The target is the cell division protein ZapA from unclassified Bdellovibrionales.

Target sequence: MLEAAKHVHNVQVAGLSLKLRSSHNAQTVSELIKIVDEKVKDVMGANRTVSFQNALLLAALNIAEELFLLKKTATTEFDKIEERTRIILDQIEDVSATTN

Starting nanobody, numbered sequentially along the chain: QVQLQESGGGTVQPGGSLKLSCSAAPERGFIIDSMGWFRQAPGQEREFVAGIDWDDGSTYYADSVKGRFTISRDNAMNAVYLQMNSVKAEDTAVYYCAAEAAKDYGPFGIIKTYWGQGTQVTVSS

Backbone model:
Amino acid sequence: MLEAAKHVHNVQVAGLSLKLRSSHNAQTVSELIKIVDEKVKDVMGANRTVSFQNALLLAALNIAEELFLLKKTATTEFDKIEERTRIILDQIEDVSATTN
Amino acid sequence: QVQLQESGGGTVQPGGSLKLSCSAAPERGFIIDSMGWFRQAPGQEREFVAGIDWDDGSTYYADSVKGRFTISRDNAMNAVYLQMNSVKAEDTAVYYCAAEAAKDYGPFGIIKTYWGQGTQVTVSS
């Protein structure tokens, strides 16, 4: 009942007209397309002679780099949470031992 | 990809009937979204005749064939049929089966149209 149905969307991505099947609704698809469009615009703006195929490849690499760095940041924050949790648990054990 | 095979074409008299069949053989992972029929007379552009949505079964017809042609499907067999009744000389054409389909690579698939080789329908007295 909570499972999303597949959706068909007529969209433009980086200037290309496509018919997409997606599990996402139109709002989510639009937001994802905006990300791709901005990355492609950034590459083509920085290099006016780049081919469209190469612009797509560079945009994909830029998106992959952002994902990689985001994962790295998230791992660092989880490590901080784990360390703080160990400190709190050690303090609880110390208090328990001294109240005996 | 999706391979399509039409059958049932031939010669029929005006006012007569003919039934076309098309079976689809999608490669693994391809999902059919719709199937339908197009036709092309000599010197003309290929035109839509009838279509059927594979999810909800909704049918669609060109105005020129409404009331005369009926599209139907067999989802288990990946097959679509075109019942042509009260045919006219203007219905003479090569009839092409078409399928819209995409392979699921995850949350997105790009839908493309796949075509059969066509079957000739000739309406002659």
């Amino acid at each position: 009942m909570l499972e999303a149905a597949k959706h068909v969307h007529n969209v433009q991505v980086a200037g290309l007209s496509l018919k997409l099947r997606s599990s996402h609704n139109a709002q989510t698809v639009s937001e994802l397309i905006k990300i791709v469009d901005e990355k492609v615009k950034d590459v083509m703006g920085a290099n006016r002679t780049v081919s469209f195929q190469n612009a797509l490849l560079l945009a994909a690499l830029n998106i992959a780099e952002e994902l990689f760095l985001l994962k790295k940041t998230a791992t660092t924050e989880f490590d901080k949470i784990e360390e703080r949790t160990r400190i709190i648990l050690d303090q609880i054990e110390d208090v328990s031992a001294t109240t005996n | 990809q999706v391979q399509l095979q039409e059958s049932g074409g031939g010669t029929v008299q005006p006012g007569g009937s003919l039934k076309l069949s098309c079976s689809a053989a999608p490669e693994r992972g391809f999902i059919i979204d719709s199937m339908g029929w197009f036709r092309q007379a000599p010197g003309q552009e290929r035109e839509f005749v009838a279509g059927i949505d594979w999810d909800d079964g909704s049918t669609y017809y060109a105005d020129s064939v409404k009331g005369r042609f009926t599209i139907s499907r067999d989802n288990a067999m990946n097959a679509v049929y075109l019942q042509m009744n009260s045919v006219k000389a203007e219905d003479t054409a090569v009839y092409y089966c078409a399928a819209e389909a995409a392979k699921d690579y995850g949350p997105f698939g790009i839908i493309k149209t796949y075509w059969g080789q066509g079957t000739q329908v000739t309406v002659s007295s």

All structures and changes in binding described here are computational predictions, and none has been measured.

## Trial 1: D104Y/P107S/I111Q

The triple substitution D104Y/P107S/I111Q in CDR3 sharply lowers predicted affinity relative to the starting design, which remains the reference. The variant cannot be placed reliably on ZapA. In the reference, binder I111 lies against target V8, K19, L20 and R21, while binder P107 makes backbone hydrogen bonds to target S22 and S23. A polar glutamine may suit the isoleucine's site poorly, but the three effects cannot be separated.

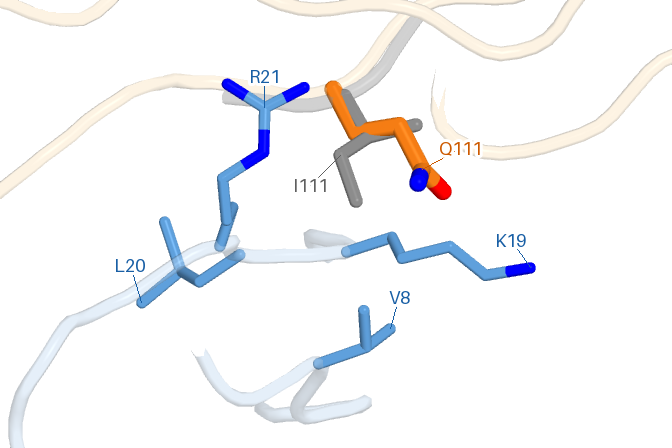
I111Q, overlaid on the reference pose near target V8, K19, L20 and R21, with the old side chain gray, the new one orange and target residues blue. The close-ups each come from a single predicted structure, whose polar contacts are dashed; only those that persist from model to model count as bonds in the text.

## Trial 2: D104G

D104G leaves predicted affinity essentially unchanged and is not retained. The CDR3 aspartate only grazes target R21, as does the glycine, so this side chain appears to contribute little in the starting design.

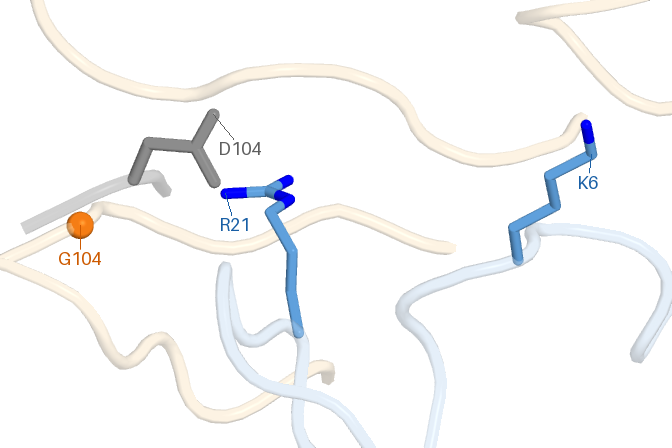
D104G beside target K6 and R21.

## Trial 3: D33S

The CDR1 substitution D33S is neither favored nor disfavored by the calculation, and the reference stands. A salt bridge to target R21 becomes a hydrogen bond, the binder shifts, and its D55 forms a new salt bridge with the same arginine. One acidic residue may therefore be compensating for the loss of another.

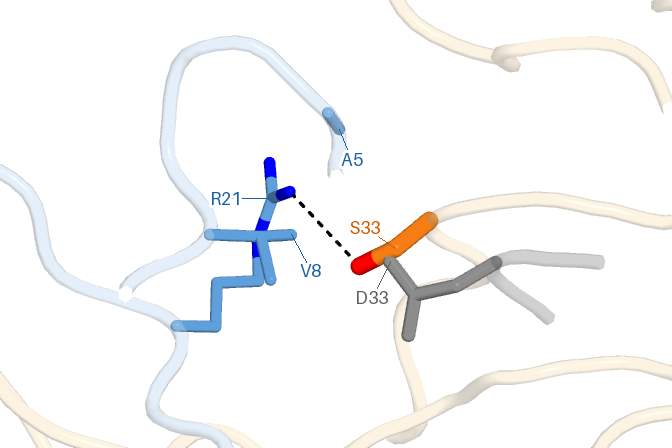
D33S with target A5, V8 and R21.

## Trial 4: A101M

With A101M in CDR3, predicted affinity holds level, so alanine stays. The alanine is only marginally in contact with target R21, and the longer methionine finds no consistent partner for its added hydrophobic surface.

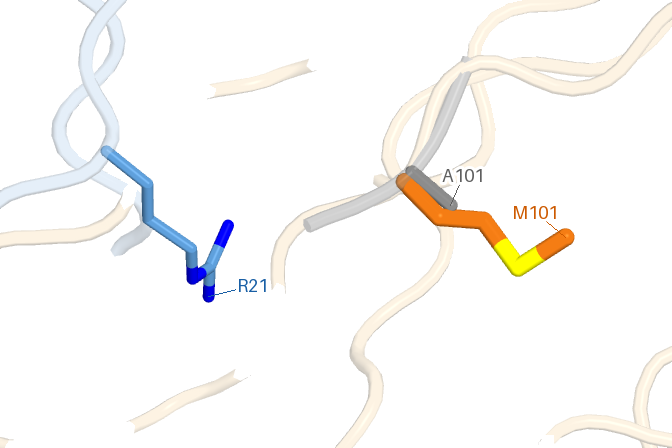
A101M near target R21.

## Trial 5: I31Y

I31Y gives a comparable predicted binder and is not adopted. In CDR1, tyrosine rests against target R21 as isoleucine does, but the backbone hydrogen bond to that residue disappears. Gains elsewhere may offset this, as binder D33 now lies against target R21 and binder D104 forms a salt bridge with target K6.

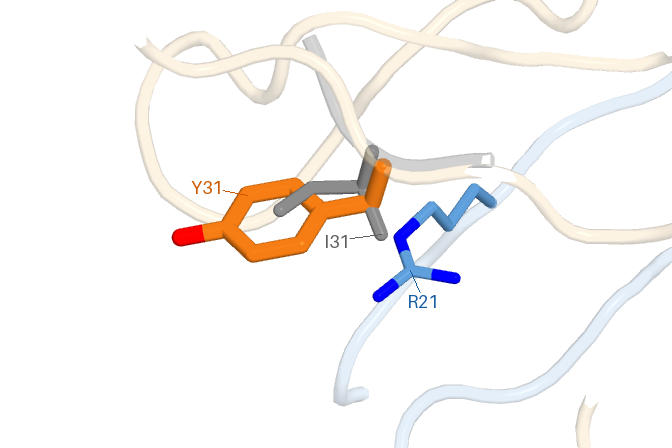
I31Y beside target R21.

## Trial 6: I110Y

Predicted affinity falls with I110Y, and the reference keeps its CDR3 isoleucine. That residue only skims target L18, K19 and L20, whereas tyrosine presses against both leucines. The binder also moves, bringing its F38 and D53 against target L2 and A5, respectively. The added contacts do not explain the decline, although the larger ring may force a less suitable orientation.

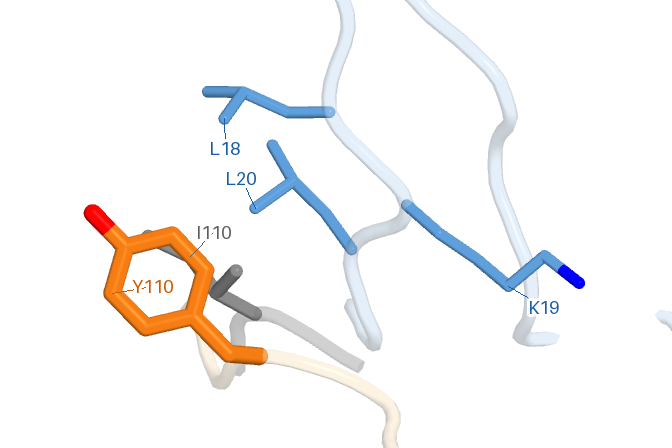
I110Y alongside target L18, K19 and L20.

## Trial 7: F108W

F108W makes no appreciable difference to predicted affinity and is set aside. The CDR3 phenylalanine contacts target S22, H24 and the helix residue L32. Tryptophan keeps these and also reaches target L20 and V29, suggesting that the site has room for a larger ring but gains little from it.

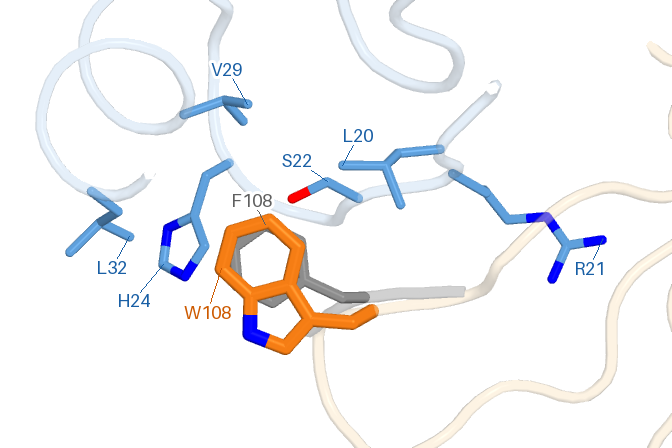
F108W among target L20, S22, H24, V29 and L32.

## Trial 8: P107T/F108T/G109F

P107T/F108T/G109F produces a poorer predicted binder and is discarded. No dependable arrangement of the complex emerges. In the reference, this CDR3 stretch makes backbone hydrogen bonds to target R21, S22 and S23 and sets a ring against target L32. Losing the ring, relaxing the proline's constraint or crowding the glycine's position could each contribute.

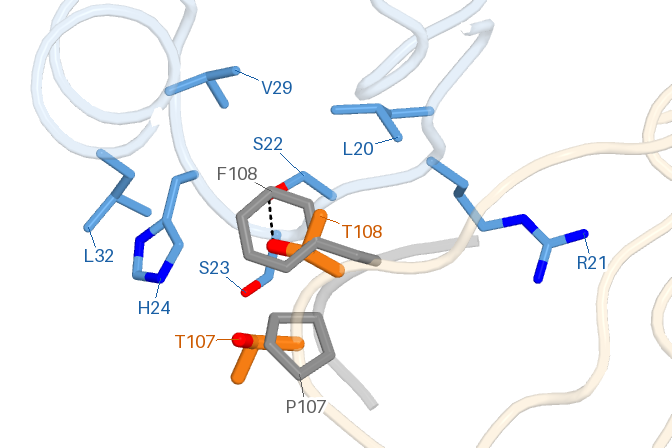
F108T and P107T near target L20, S22, S23, H24 and L32.

## Trial 9: G109E

Predicted affinity rises with G109E, and this variant becomes the reference. The CDR3 glutamate preserves the main-chain hydrogen bond with target R21 and adds salt bridges to target K6 and R21. That lysine also gains a salt bridge from binder D104 and a backbone hydrogen bond from binder G106, while binder D33 settles against the arginine. Better charge complementarity with this basic patch is a plausible explanation.

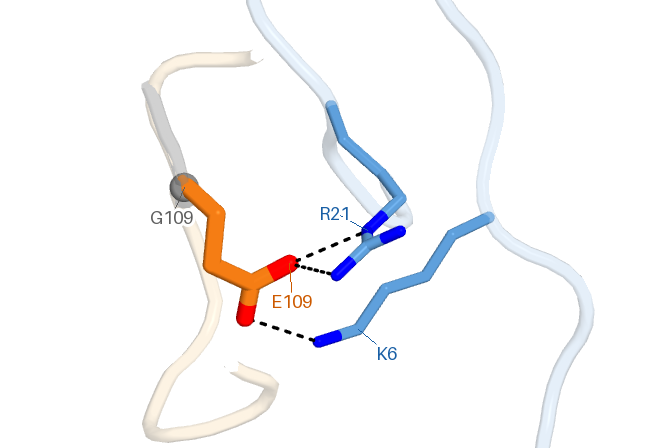
G109E with target K6 and R21.

## Trial 10: K103P

K103P is favored by the calculation and joins G109E in the reference. Where the CDR3 lysine scarcely meets target R21, proline makes a backbone hydrogen bond to it. Binder D104 gains a salt bridge to that arginine, although binder E109 loses both of its own and binder D33 loses its packing contact. Proline may steady the loop, and removing a positive charge near a basic surface may also help.

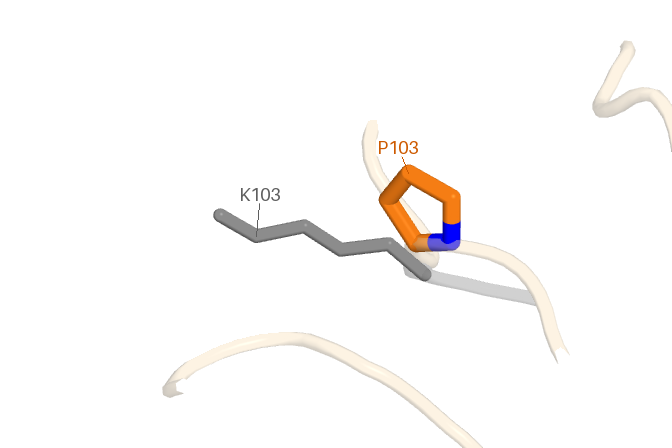
K103P, with no target residue close enough to be drawn.

## Trial 11: A102W

A102W yields a much poorer predicted binder and is rejected. Tryptophan lies against target K6 and R21, but the arginine loses its backbone hydrogen bonds from binder positions 31, 102 and 103. Binder E100 also stops packing against target K19. The bulky ring seems to disrupt a close polar network that a small CDR3 residue permits.

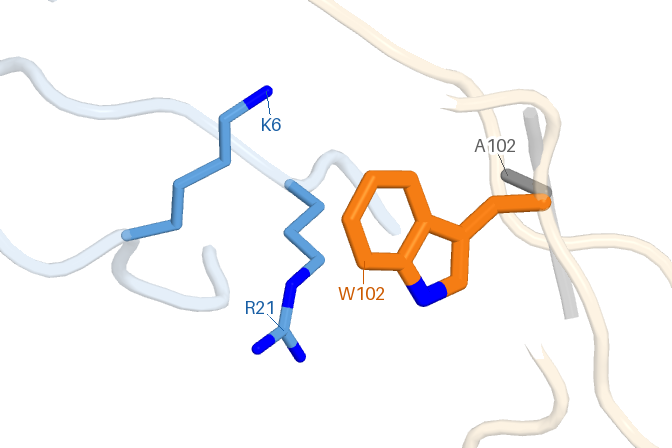
A102W beside target K6 and R21.

## Trial 12: D33N/P103M/P107L

D33N/P103M/P107L is strongly disfavored by the calculation, leaving the reference as it is. The variant has no reliable docked position, so its contacts are unknown. It removes a charge that pairs with target R21 and two prolines whose backbones bond to target R21, S22 and S23. Weaker attraction and a looser CDR3 are both possible causes.

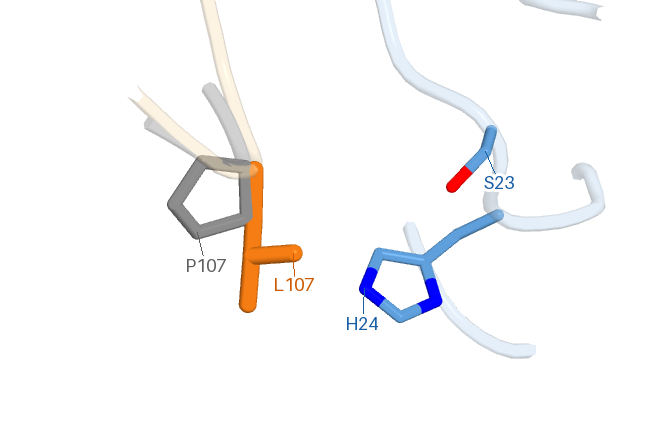
P107L near target S23 and H24.

## Trial 13: F108M

Predicted affinity is about the same with F108M, which is not carried forward. Methionine maintains the phenylalanine's contacts with target L20 and S22 but gives up those with H24 and L32. A flexible hydrophobic side chain thus appears able to stand in for the ring.

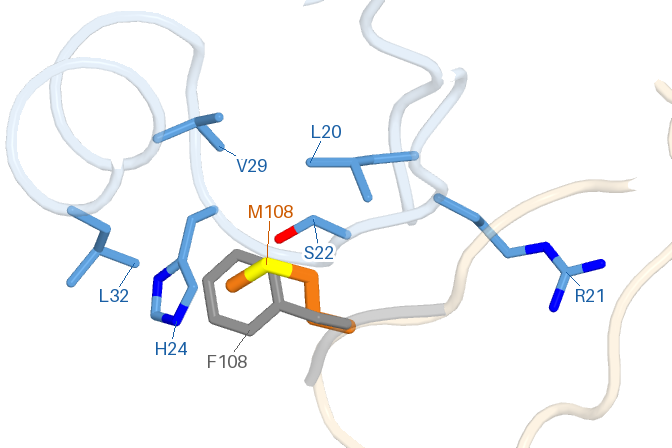
F108M among target L20, S22, H24 and L32.

## Trial 14: I31E

The calculation is indifferent to I31E, and isoleucine remains. Glutamate keeps the backbone hydrogen bond to target R21 but neither lies against it nor forms a salt bridge, and binder D104 loses its own bridge to that residue. Merely adding an acid near the arginine is apparently insufficient.

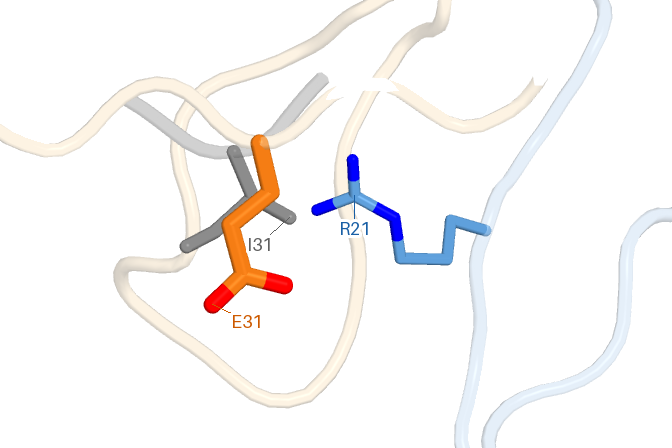
I31E beside target R21.

## Trial 15: F108W

F108W, now in the K103P/G109E background, leaves predicted affinity level and is not retained. Tryptophan adds target V29 to the phenylalanine's contacts, while binder P107 loses its backbone hydrogen bonds to target S22 and S23. The gain and the losses may roughly cancel.

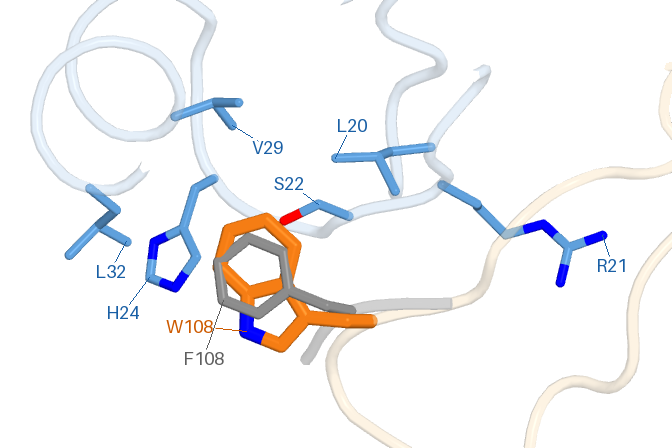
F108W with target L20, S22, H24, V29 and L32.

## Trial 16: A102G/G106Y/P107E

A102G/G106Y/P107E gives a better predicted binder, and all three CDR3 substitutions enter the reference. Whereas proline bonds through its backbone, binder E107 uses its side chain to hydrogen-bond with target S22 and S23, and lies along both serines and H24. Binder Y106 makes a backbone hydrogen bond to target K6, where glycine has no stable contact, and binder G102 preserves the bond to target R21.

Elsewhere, binder T113 gains a hydrogen bond to target K19, binder D33 replaces I111 against target V8, and binder I31 loses its backbone bond to target R21. Glutamate seems well matched to the serine hydroxyls, but no single substitution can be credited.

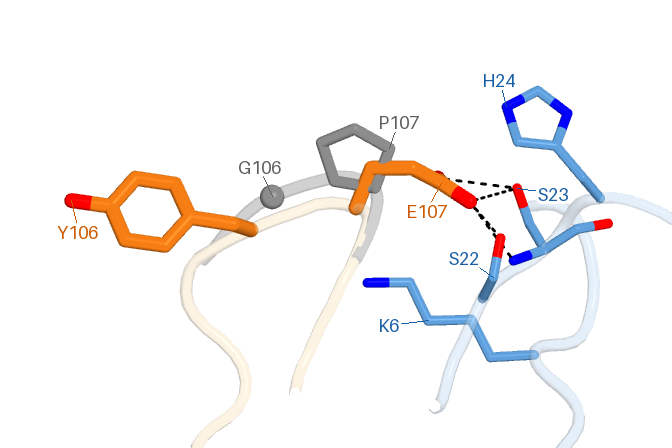
P107E and G106Y with target K6, S22, S23 and H24.

## Trial 17: I31Q/D104Q/F108D

Predicted affinity falls with I31Q/D104Q/F108D, so the reference is kept. Binder Q31 recovers a backbone hydrogen bond to target R21, but binder Q104 lacks the salt bridges to target K6 and R21. Binder D108 trades the ring's packing for a hydrogen bond to target S22. The nanobody shifts, its S34 meeting target A4 and A5, while its Y106 and E107 lose bonds to target K6 and S22, respectively. Lost charge pairing and lost hydrophobic contact could both be responsible.

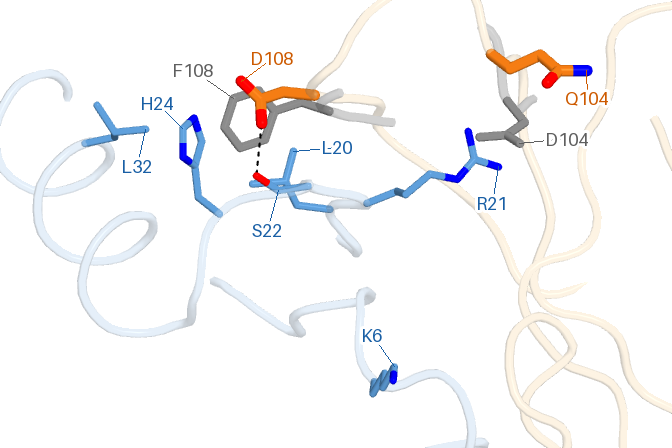
F108D and D104Q near target K6, L20, R21, S22, H24 and L32.

## Trial 18: Y106W

Y106W is an equivalent predicted binder, and tyrosine stays. Both residues hydrogen-bond to target K6 through the backbone, which probably explains why exchanging one aromatic side chain for another matters little.

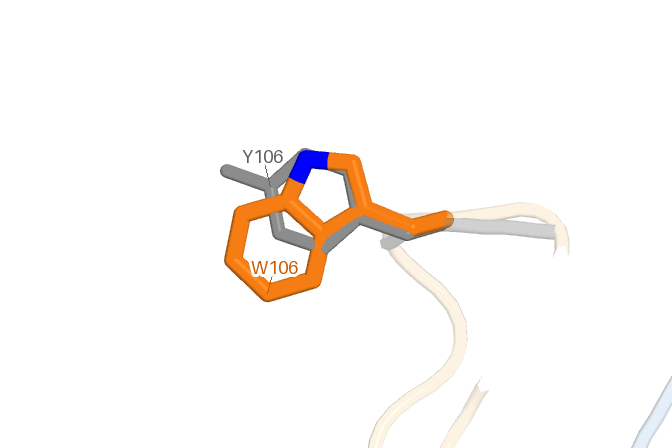
Y106W, with no target residue near enough to be shown.

## Trial 19: I31L

I31L has little effect on predicted affinity and is not adopted. Leucine exchanges packing against target R21 for a backbone hydrogen bond, while binder Y106 loses its bond to target K6. This agrees with the tolerance of tyrosine and glutamate at the same CDR1 position.

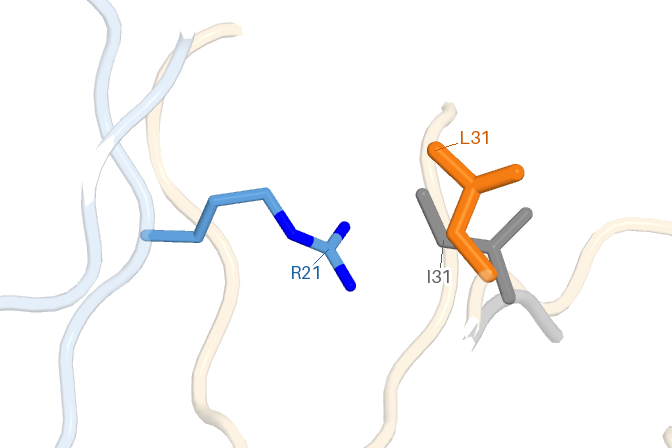
I31L beside target R21.

## The final design and what the predictions favor

The best design is that of trial 16, which carries A102G/K103P/G106Y/P107E/G109E. Its predicted affinity is far higher than that of the starting nanobody, and its interface is modelled with moderate confidence.

Final sequence: QVQLQESGGGTVQPGGSLKLSCSAAPERGFIIDSMGWFRQAPGQEREFVAGIDWDDGSTYYADSVKGRFTISRDNAMNAVYLQMNSVKAEDTAVYYCAAEAGPDYYEFEIIKTYWGQGTQVTVSS

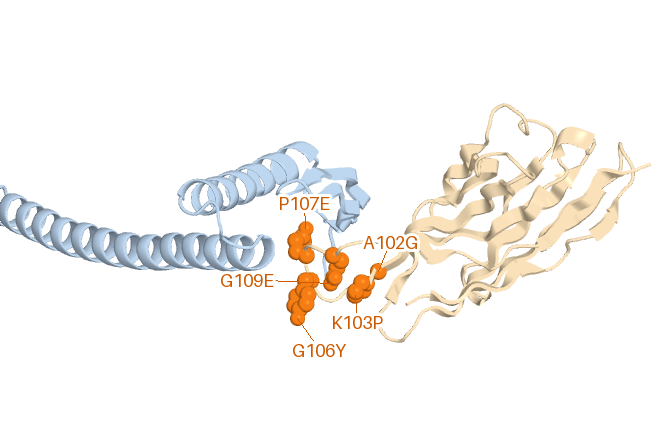
The whole final complex, with the target pale blue, the binder pale orange and side chains that differ from the start as orange spheres.

The predictions favor a CDR3 that pairs with the target's strand, through main-chain bonds from binder positions 109 and 111 to target R21 and K19, and acidic side chains around the target's basic residues. In the final model, binder D33 pairs with target R21, binder E100 with target K19, and binder D104 with target K6 and R21. Glutamate at binder position 109 and proline at 103 are each favored as single substitutions, although the glutamate's salt bridges do not persist.

The calculations also favor a small residue at binder position 102 and a sizeable hydrophobic one at 108, where phenylalanine, tryptophan and methionine perform similarly. Binder E107, facing target S22 and S23, is supported only as part of a combination. Binder position 31 tolerates varied side chains, and 106 accepts either aromatic residue tried.

The predictions argue against tryptophan at binder position 102 and tyrosine at 110, even though both add packing. With less certainty, because the evidence comes from combined substitutions, they also discourage polar replacements for binder F108 and I111.